# Designing a minibinder against papaya DUF724 domain-containing protein 6-like

Target, from Carica papaya, possibly a single domain of the protein: MKFKIGDEIEVSSREEGYLGSYYEGTVAMKISKTTCLVEYKNLIEDDGSGPLTEITAINEIRPKPPVIPFPTEDLSPGDKVDAFDNDGWWIGTICEKKGLGYVVHFHTTGETVTVPDTEKLRMHLDWIDEKWVSPKFGVRGWTN

Starting binder, 64 residues: RRPRTPEEERQRASAAILLPIMREKLARARARRAASGEPSAEQIRRIRSLQRQIALLIDVLLAD

A model of the two together, with the target as the first chain:
Amino acid sequence: MKFKIGDEIEVSSREEGYLGSYYEGTVAMKISKTTCLVEYKNLIEDDGSGPLTEITAINEIRPKPPVIPFPTEDLSPGDKVDAFDNDGWWIGTICEKKGLGYVVHFHTTGETVTVPDTEKLRMHLDWIDEKWVSPKFGVRGWTN
Amino acid sequence: RRPRTPEEERQRASAAILLPIMREKLARARARRAASGEPSAEQIRRIRSLQRQIALLIDVLLAD
């Protein structure tokens, strides 16, 4: 996978505490064939000086997924989604509809939260062999 | 040993600039942990993350 400086990406870290998440950022610098500097969109440096930057293995990065229309009124218990929580996207499972939103369970943390706004939900897509794969719609080529 | 490409030279230069910056971040994270009495799991994970990031930079600088 080749990335360019300025590319919008997501980090899917294998580190403890981040499994099952995608954190938005951009490629700030290429450091080697396998390593880059990422600037995060929503995370801040420890001292508050600005956006968090981290040296990141390229195999933990994926492109920003395409925005696909997502008929949230058709979500059923058991459906897999990404829910925006703690400044990142987390892989979750729909438990039930609640008001204008949904109750979502996050397998990797064991937590269950109410997502009050469907703007904080998106279709879950996997990035496999340079293709977007949907559990619901199957394999798709890069569309964005 | 083969000559480095211009891109490889730029990458090594970038790593050399970043390394002292990352060492300062690690030093500050260690100071915060020491000041905390009983450090949190998040503080410990942050130190491990910074150590891993520094190791990635050193690998770039040591590559032949």
């Amino acid at each position: 996978m080749k990335f360019k400086i300025g590319d919008e990406i997501e980090v899917s870290s294998r580190e403890e505490g981040y499994l099952g998440s995608y954190y938005e950022g951009t490629v700030a610098m290429k450091i080697s064939k396998t390593t880059c500097l990422v600037e995060y969109k929503n995370l801040i440096e420890d001292d508050g000086s600005g956006p968090l930057t981290e040296i990141t293995a390229i195999n933990e990065i994926r492109p920003k997924p395409p925005v696909i229309p997502f008929p949230t009124e058709d979500l059923s218990p058991g459906d897999k989604v990404d829910a925006f929580d703690n400044d990142g996207w987390w892989i979750g499972t729909i438990c039930e509809k609640k008001g204008l939103g949904y109750v979502v369970h996050f397998h990797t943390t064991g937590e269950t939260v109410t997502v009050p706004d469907t703007e904080k939900l998106r279709m879950h897509l996997d990035w496999i062999d340079e293709k977007w794969v949907s559990p619901k719609f199957g394999v798709r080529g890069w569309t964005n | 040993r083969r000559p480095r490409t211009p891109e490889e030279e730029r990458q090594r230069a970038s790593a050399a600039i970043l390394l002292p910056i990352m060492r300062e971040k690690l030093a500050r994270a260690r100071a915060r942990r020491a000041a905390s009495g009983e450090p949190s799991a998040e503080q410990i994970r942050r130190i491990r993350s910074l150590q891993r990031q520094i190791a990635l930079l050193i690998d770039v600088l040591l590559a032949d």

The binder lays two helices across a site built largely from strands. The target offers nonpolar side chains at M29, I31, L37 and I55, and acidic ones at E15, E16, E45, D46 and E54.

All structures here are modelled, and every verdict on binding is a prediction drawn from the modelled interface, not a measurement. Each mutant is made from, and compared with, the working design, meaning the best so far. Substitutions are always in the binder, and target residues are marked as such.

## L18I, K25R and R48Q

On the first helix, L18 packs against target M29 and I31, while K25 forms a salt bridge with target E45 and a hydrogen bond to T53. R48, on the second helix, grazes target E16.

Computed binding goes down sharply. R25 keeps the lysine's partners, but I18 trades target I31 for L37, and Q48 has no lasting contact. Isoleucine branches closer to the backbone than leucine and may fit poorly, though these effects cannot be separated.

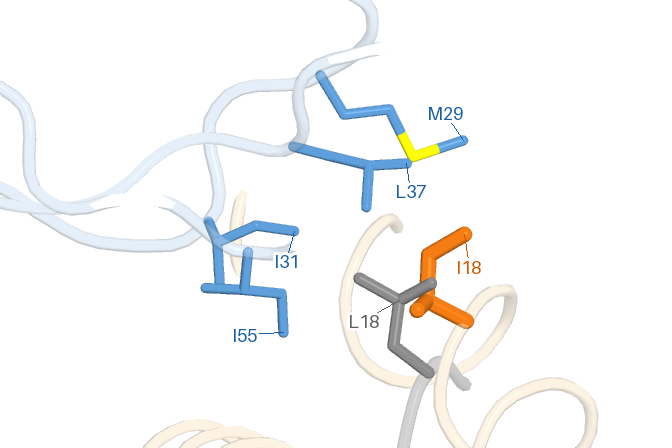
L18I beside target M29, I31, L37 and I55, with the old side chain gray, the new one orange and the target blue. Only one of the repeated predictions is pictured each time, with dashes for its possible hydrogen bonds; the text follows the consensus of the predictions, so the two can differ.

## R46Y and R52Y

Both second-helix arginines form salt bridges: R46 with target E45, D46 and E54, and R52 with target E15 and E60.

The mutant's computed binding goes far down. Y46 still hydrogen-bonds to target E45 and leans on D46, but Y52 finds no steady partner. Neutral rings probably cannot replace positive charges on this acidic surface.

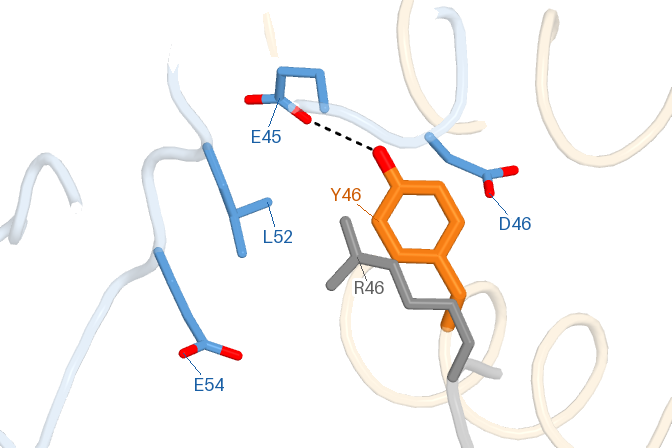
R46Y with target E45, D46, L52 and E54.

## M22F, K25D and R32Y

All three sit on the first helix. M22 rests on target I55, K25 pairs with target E45, and R32 pairs with target D46.

Computed binding goes down steeply, and no reliable complex is predicted. An aspartate facing target E45 could be repelled, but there are no trustworthy contacts to check this against.

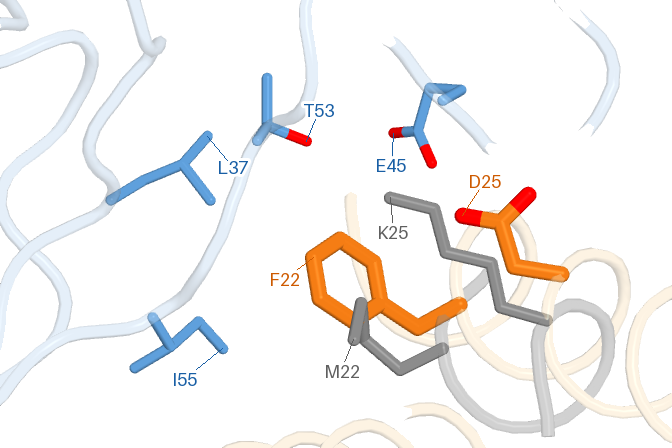
M22F and K25D near target L37, E45, T53 and I55.

## Q53K

Q53, on the second helix, lies against target E54 and I55 and hydrogen-bonds to the I55 backbone.

Computed binding holds about level, so Q53 stays. Lysine keeps the backbone bond and adds a salt bridge to target E54, while R46 loses target D46. Gain and loss may cancel.

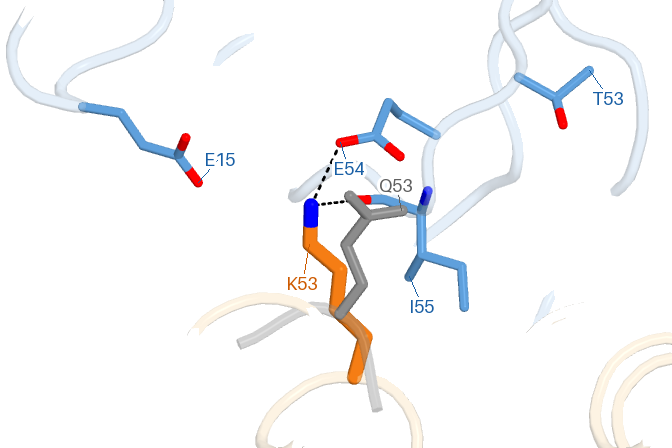
Q53K among target E15, T53, E54 and I55.

## K25E, R52K and L56M

K25 and R52 make their salt bridges, and L56, on the second helix, packs against target T35 and I55.

This mutant sends computed binding far down and yields no dependable pose. Reversing the charge opposite target E45 is a plausible cause, although the two milder substitutions may contribute.

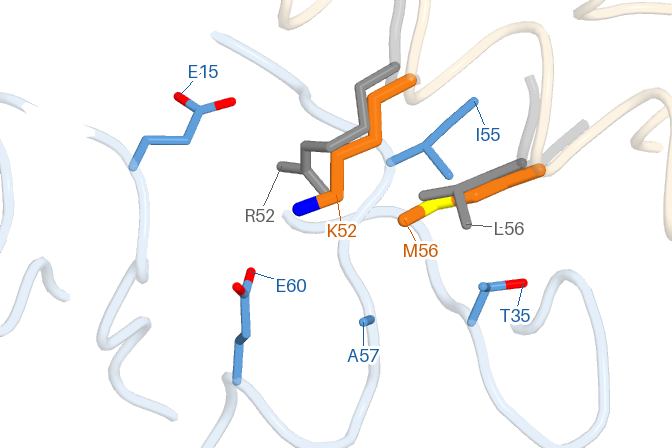
L56M and R52K near target E15, T35, I55, A57 and E60.

## R48H

R48 only brushes target E16.

Computed binding barely moves, and the arginine is retained. H48 makes no stable contact, suggesting that this position contributes little in this design.

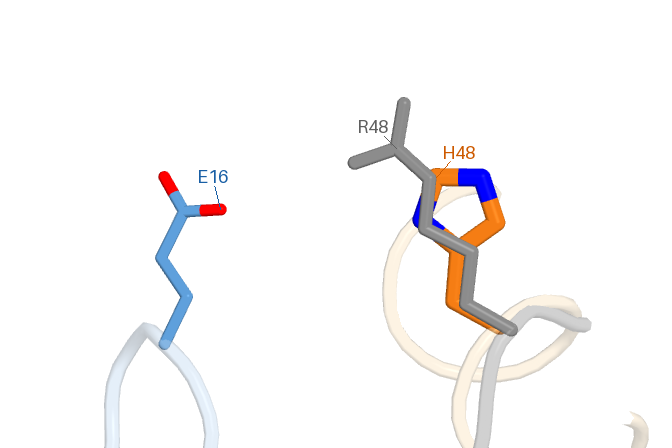
R48H beside target E16.

## L18I, Q53R and L56K

L18 covers target M29 and I31, Q53 holds the target I55 backbone, and L56 meets target T35 and I55.

Down goes computed binding, by a wide margin, with no credible placement of the binder. Putting lysine's charge against a nonpolar surface may be costly, but any of the three could be responsible.

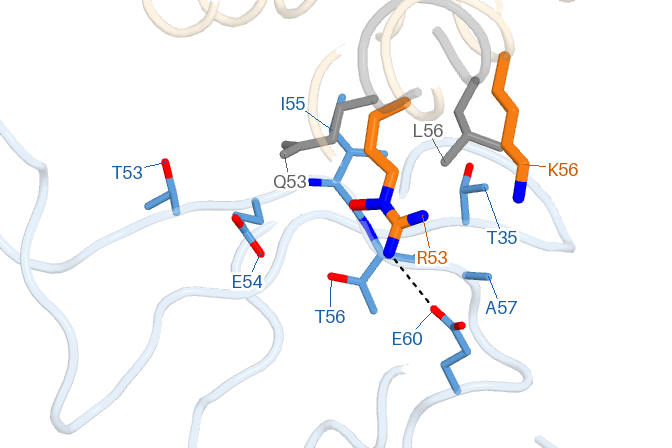
Q53R and L56K near target T35, E54, I55, T56 and A57.

## E7A, Q11R and V60I

Early in the first helix, E7 skims target K30 and Q11 packs against target I31 and S32. V60, late in the second, lightly meets that same pair.

Computed binding goes down a long way. A7 loses its faint contact, while R11 and I60 keep their predecessors' partners. Elsewhere, L56 comes off target I55 and L57 off target I31. The contacts give no clear cause.

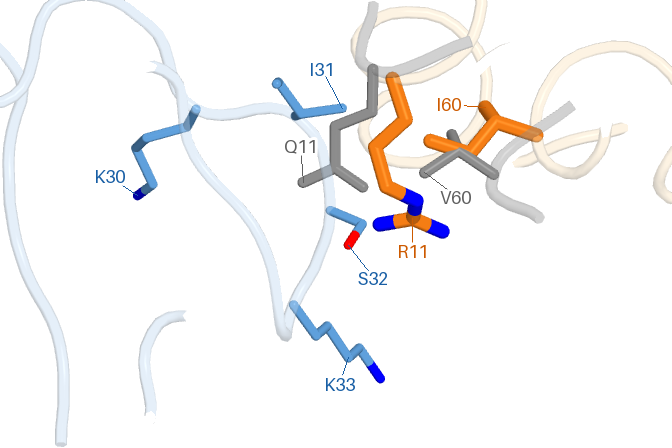
Q11R and V60I with target K30, I31, S32 and K33.

## S14I

S14, a small polar residue on the first helix, sits against target M29.

Computed binding goes up, and this mutant becomes the working design. I14 reaches both target M29 and I31, probably covering nonpolar surface that serine left exposed. R48 also gains a salt bridge to target E16.

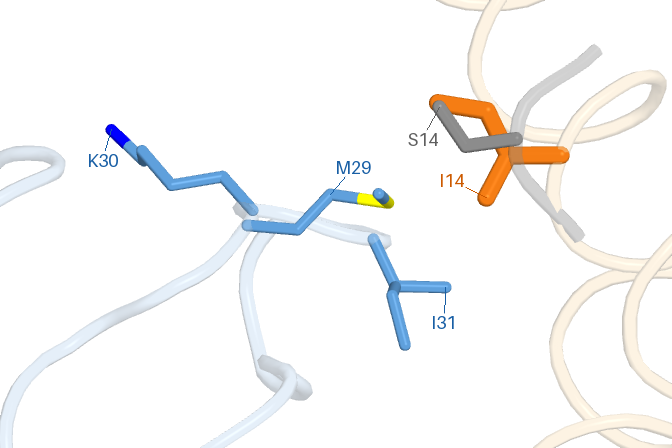
S14I against target M29, K30 and I31.

## K25N, R48V and Q53L

K25 pairs with target E45, R48 now pairs with target E16, and Q53 bonds to the target I55 backbone.

The result is a large step down in computed binding, without a convincing pose. None of the replacements is charged and leucine's side chain cannot hydrogen-bond, so the combined loss of polar contacts is a likely explanation.

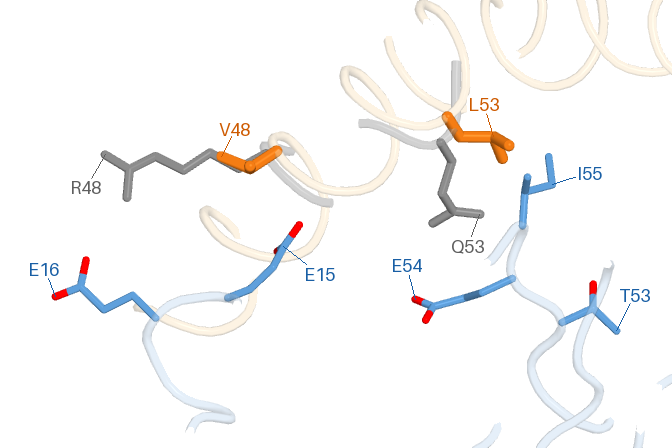
Q53L and R48V, laid onto the earlier design's pose, with target E15, E16, E54 and I55.

## R32Y

R32 lies along target D46 and forms a salt bridge with it.

Computed binding goes down. Y32 makes no persistent contact with the target. With nothing else substituted, this is good evidence that the charge pair matters.

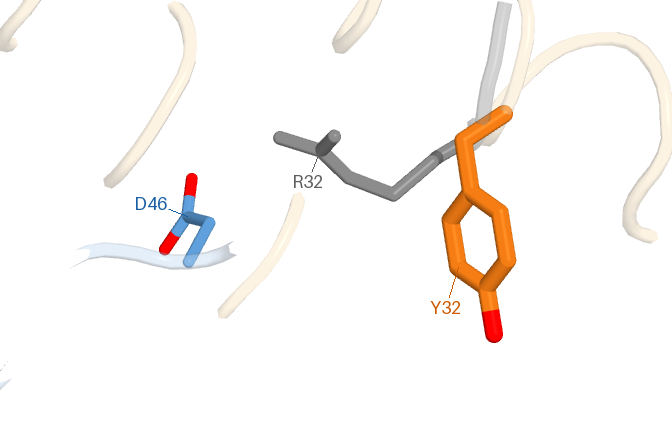
R32Y next to target D46.

## L18I and Q53M

L18 now rests on target I31, and Q53 still combines packing with its bond to the target I55 backbone.

Here computed binding goes down heavily. I18 touches target I31 and I55. M53 preserves the packing on target E54 and I55 but loses the hydrogen bond. That loss may matter, yet L18I has also appeared in other poor mutants and remains a suspect.

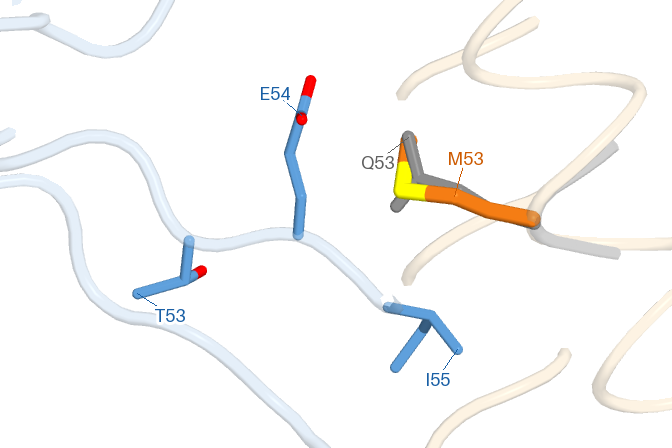
Q53M with target T53, E54 and I55.

## Q11E and M22V

Q11 meets target I31 and S32, and M22 lies on target I55.

Computed binding goes up, so both substitutions enter the working design. E11 keeps the same partners, V22 only grazes target I55, and R46 regains a salt bridge with target E45. Glutamate might suit the nearby target K33, but no salt bridge appears there, and the contacts do not settle which substitution helps.

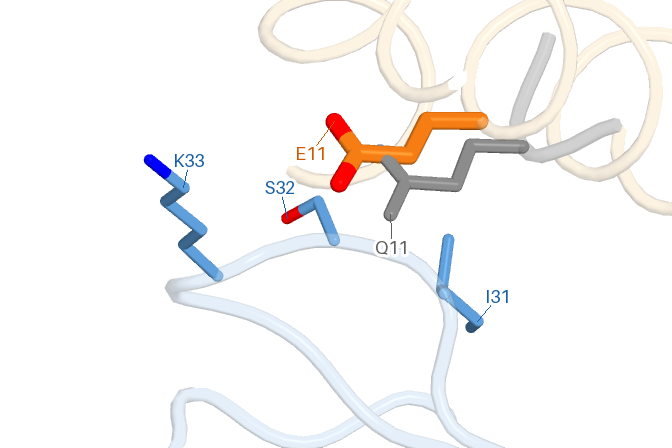
Q11E near target I31, S32 and K33.

## A55G

A55, on the second helix, has no regular contact with the target.

Computed binding is essentially unchanged, and alanine remains. G55 makes no steady contact either. Glycine usually destabilizes helices, but no clear cost shows here.

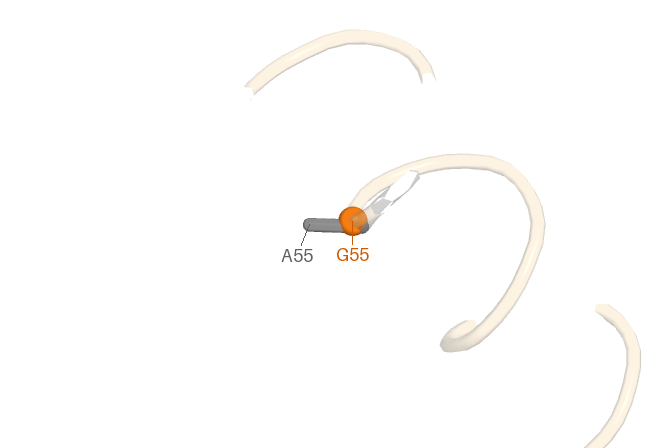
A55G, with no target residue close enough to draw.

## V22Y, S49R and Q53R

V22 skims target I55. On the second helix, S49 hydrogen-bonds to target E54, and Q53 to the target I55 backbone.

This combination takes computed binding down. Y22 bonds to the backbone of target T53 and I55, R49 pairs with target E15 and E54, and R53 pairs with target E15 while keeping its backbone bond. However, R46 loses its bridge to target E45 and R52 its bridge to target E60. The added arginines may crowd existing ones, so extra contacts need not help.

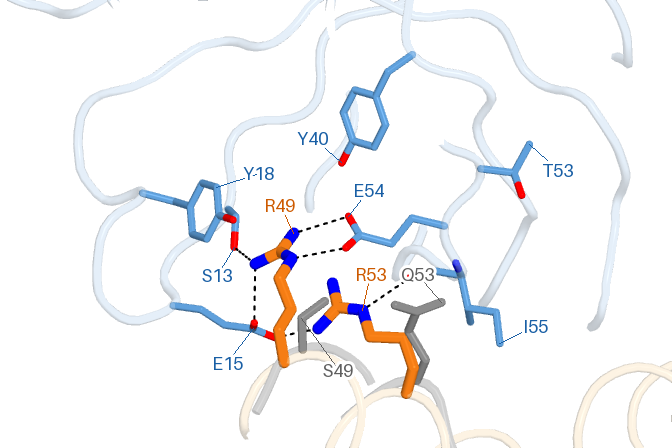
S49R and Q53R among target S13, E15, Y18, E54 and I55.

## L18F and Q43D

L18 packs against target I31, while Q43, on the second helix, has no steady partner.

Computed binding stays much the same, and neither substitution is kept. F18 spreads over target M29, L37 and I55, but both it and L57 lose target I31. D43 stays out of contact. The ring seems to exchange one stretch of packing for another.

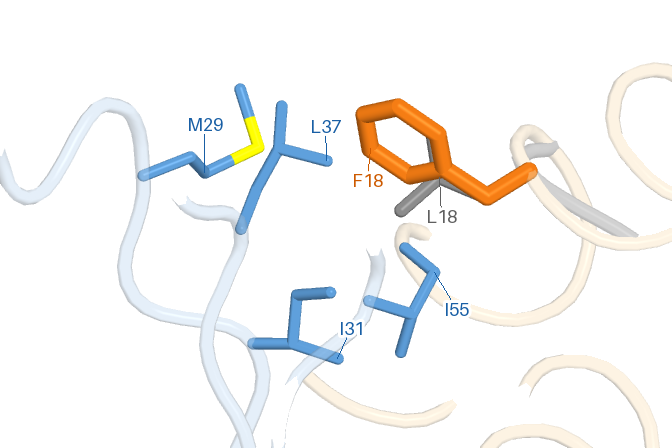
L18F against target M29, I31, L37 and I55.

## V22W, R23E and R45H

V22 grazes target I55, and its neighbor R23 has no lasting contact. R45, on the second helix, brushes target E16, G17 and Y18.

Computed binding goes up, and all three are carried forward. W22 packs against target L37, E54 and I55, and Q53 takes over from S49 in hydrogen-bonding to target E54. E23 has no steady partner and H45 only skims target E16. The broad tryptophan ring is the likeliest contributor, though it is never tested alone.

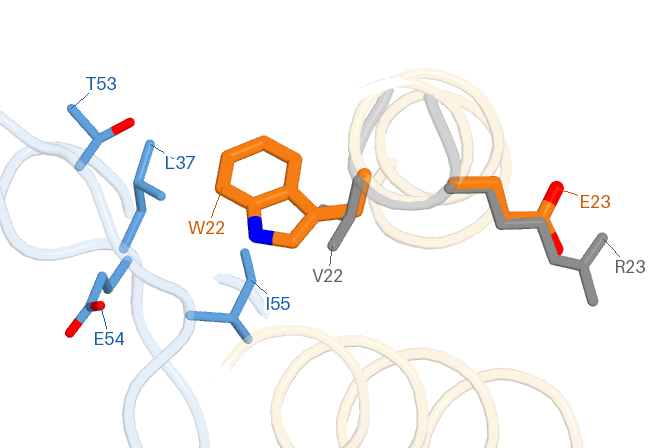
V22W and R23E with target L37, T53, E54 and I55.

## The final design

The best design overall carries Q11E, S14I, V22W, R23E and R45H. Its computed binding is far above that of the start, and its interface is predicted with confidence.

Final binder: RRPRTPEEERERAIAAILLPIWEEKLARARARRAASGEPSAEQIHRIRSLQRQIALLIDVLLAD

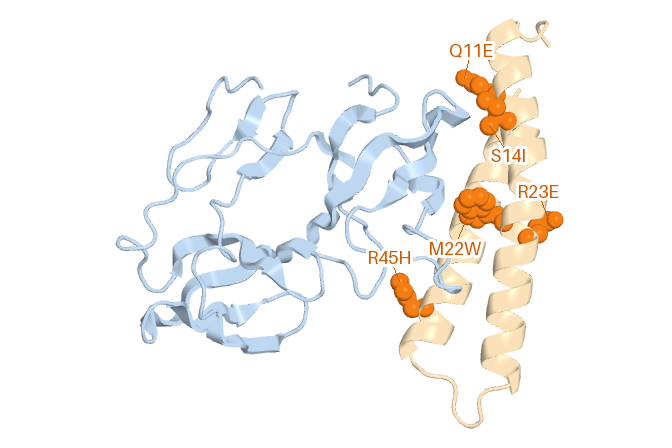
The final complex, with the target pale blue, the binder pale orange and the side chains that differ from the start as orange spheres.

## What this target wants from a binder

The predictions favor nonpolar cover over the target's strands. Binder I14, L18 and L57 gather on target I31, while W22, L56 and L57 meet target I55. Isoleucine at 14 is the one gain isolated by a single substitution. The evidence for tryptophan at 22, and for E11 beside target I31 and S32, comes from combinations.

They also favor positive side chains opposite the target's acids: K25 for E45, R32 for D46, R46 for E45, D46 and E54, and R52 for E15. Position 53 appears to need a hydrogen-bond donor for the target I55 backbone, with glutamine and lysine performing alike. Positions 48 and 55 tolerate histidine and glycine, respectively.

The modelled results argue against replacing R32 with tyrosine, or R46 and R52 together. Less certainly, since these occur only in combinations, they discourage replacing K25 or L56, putting isoleucine at 18 or a nonpolar residue at 53, and crowding further arginines around target E15 and E54.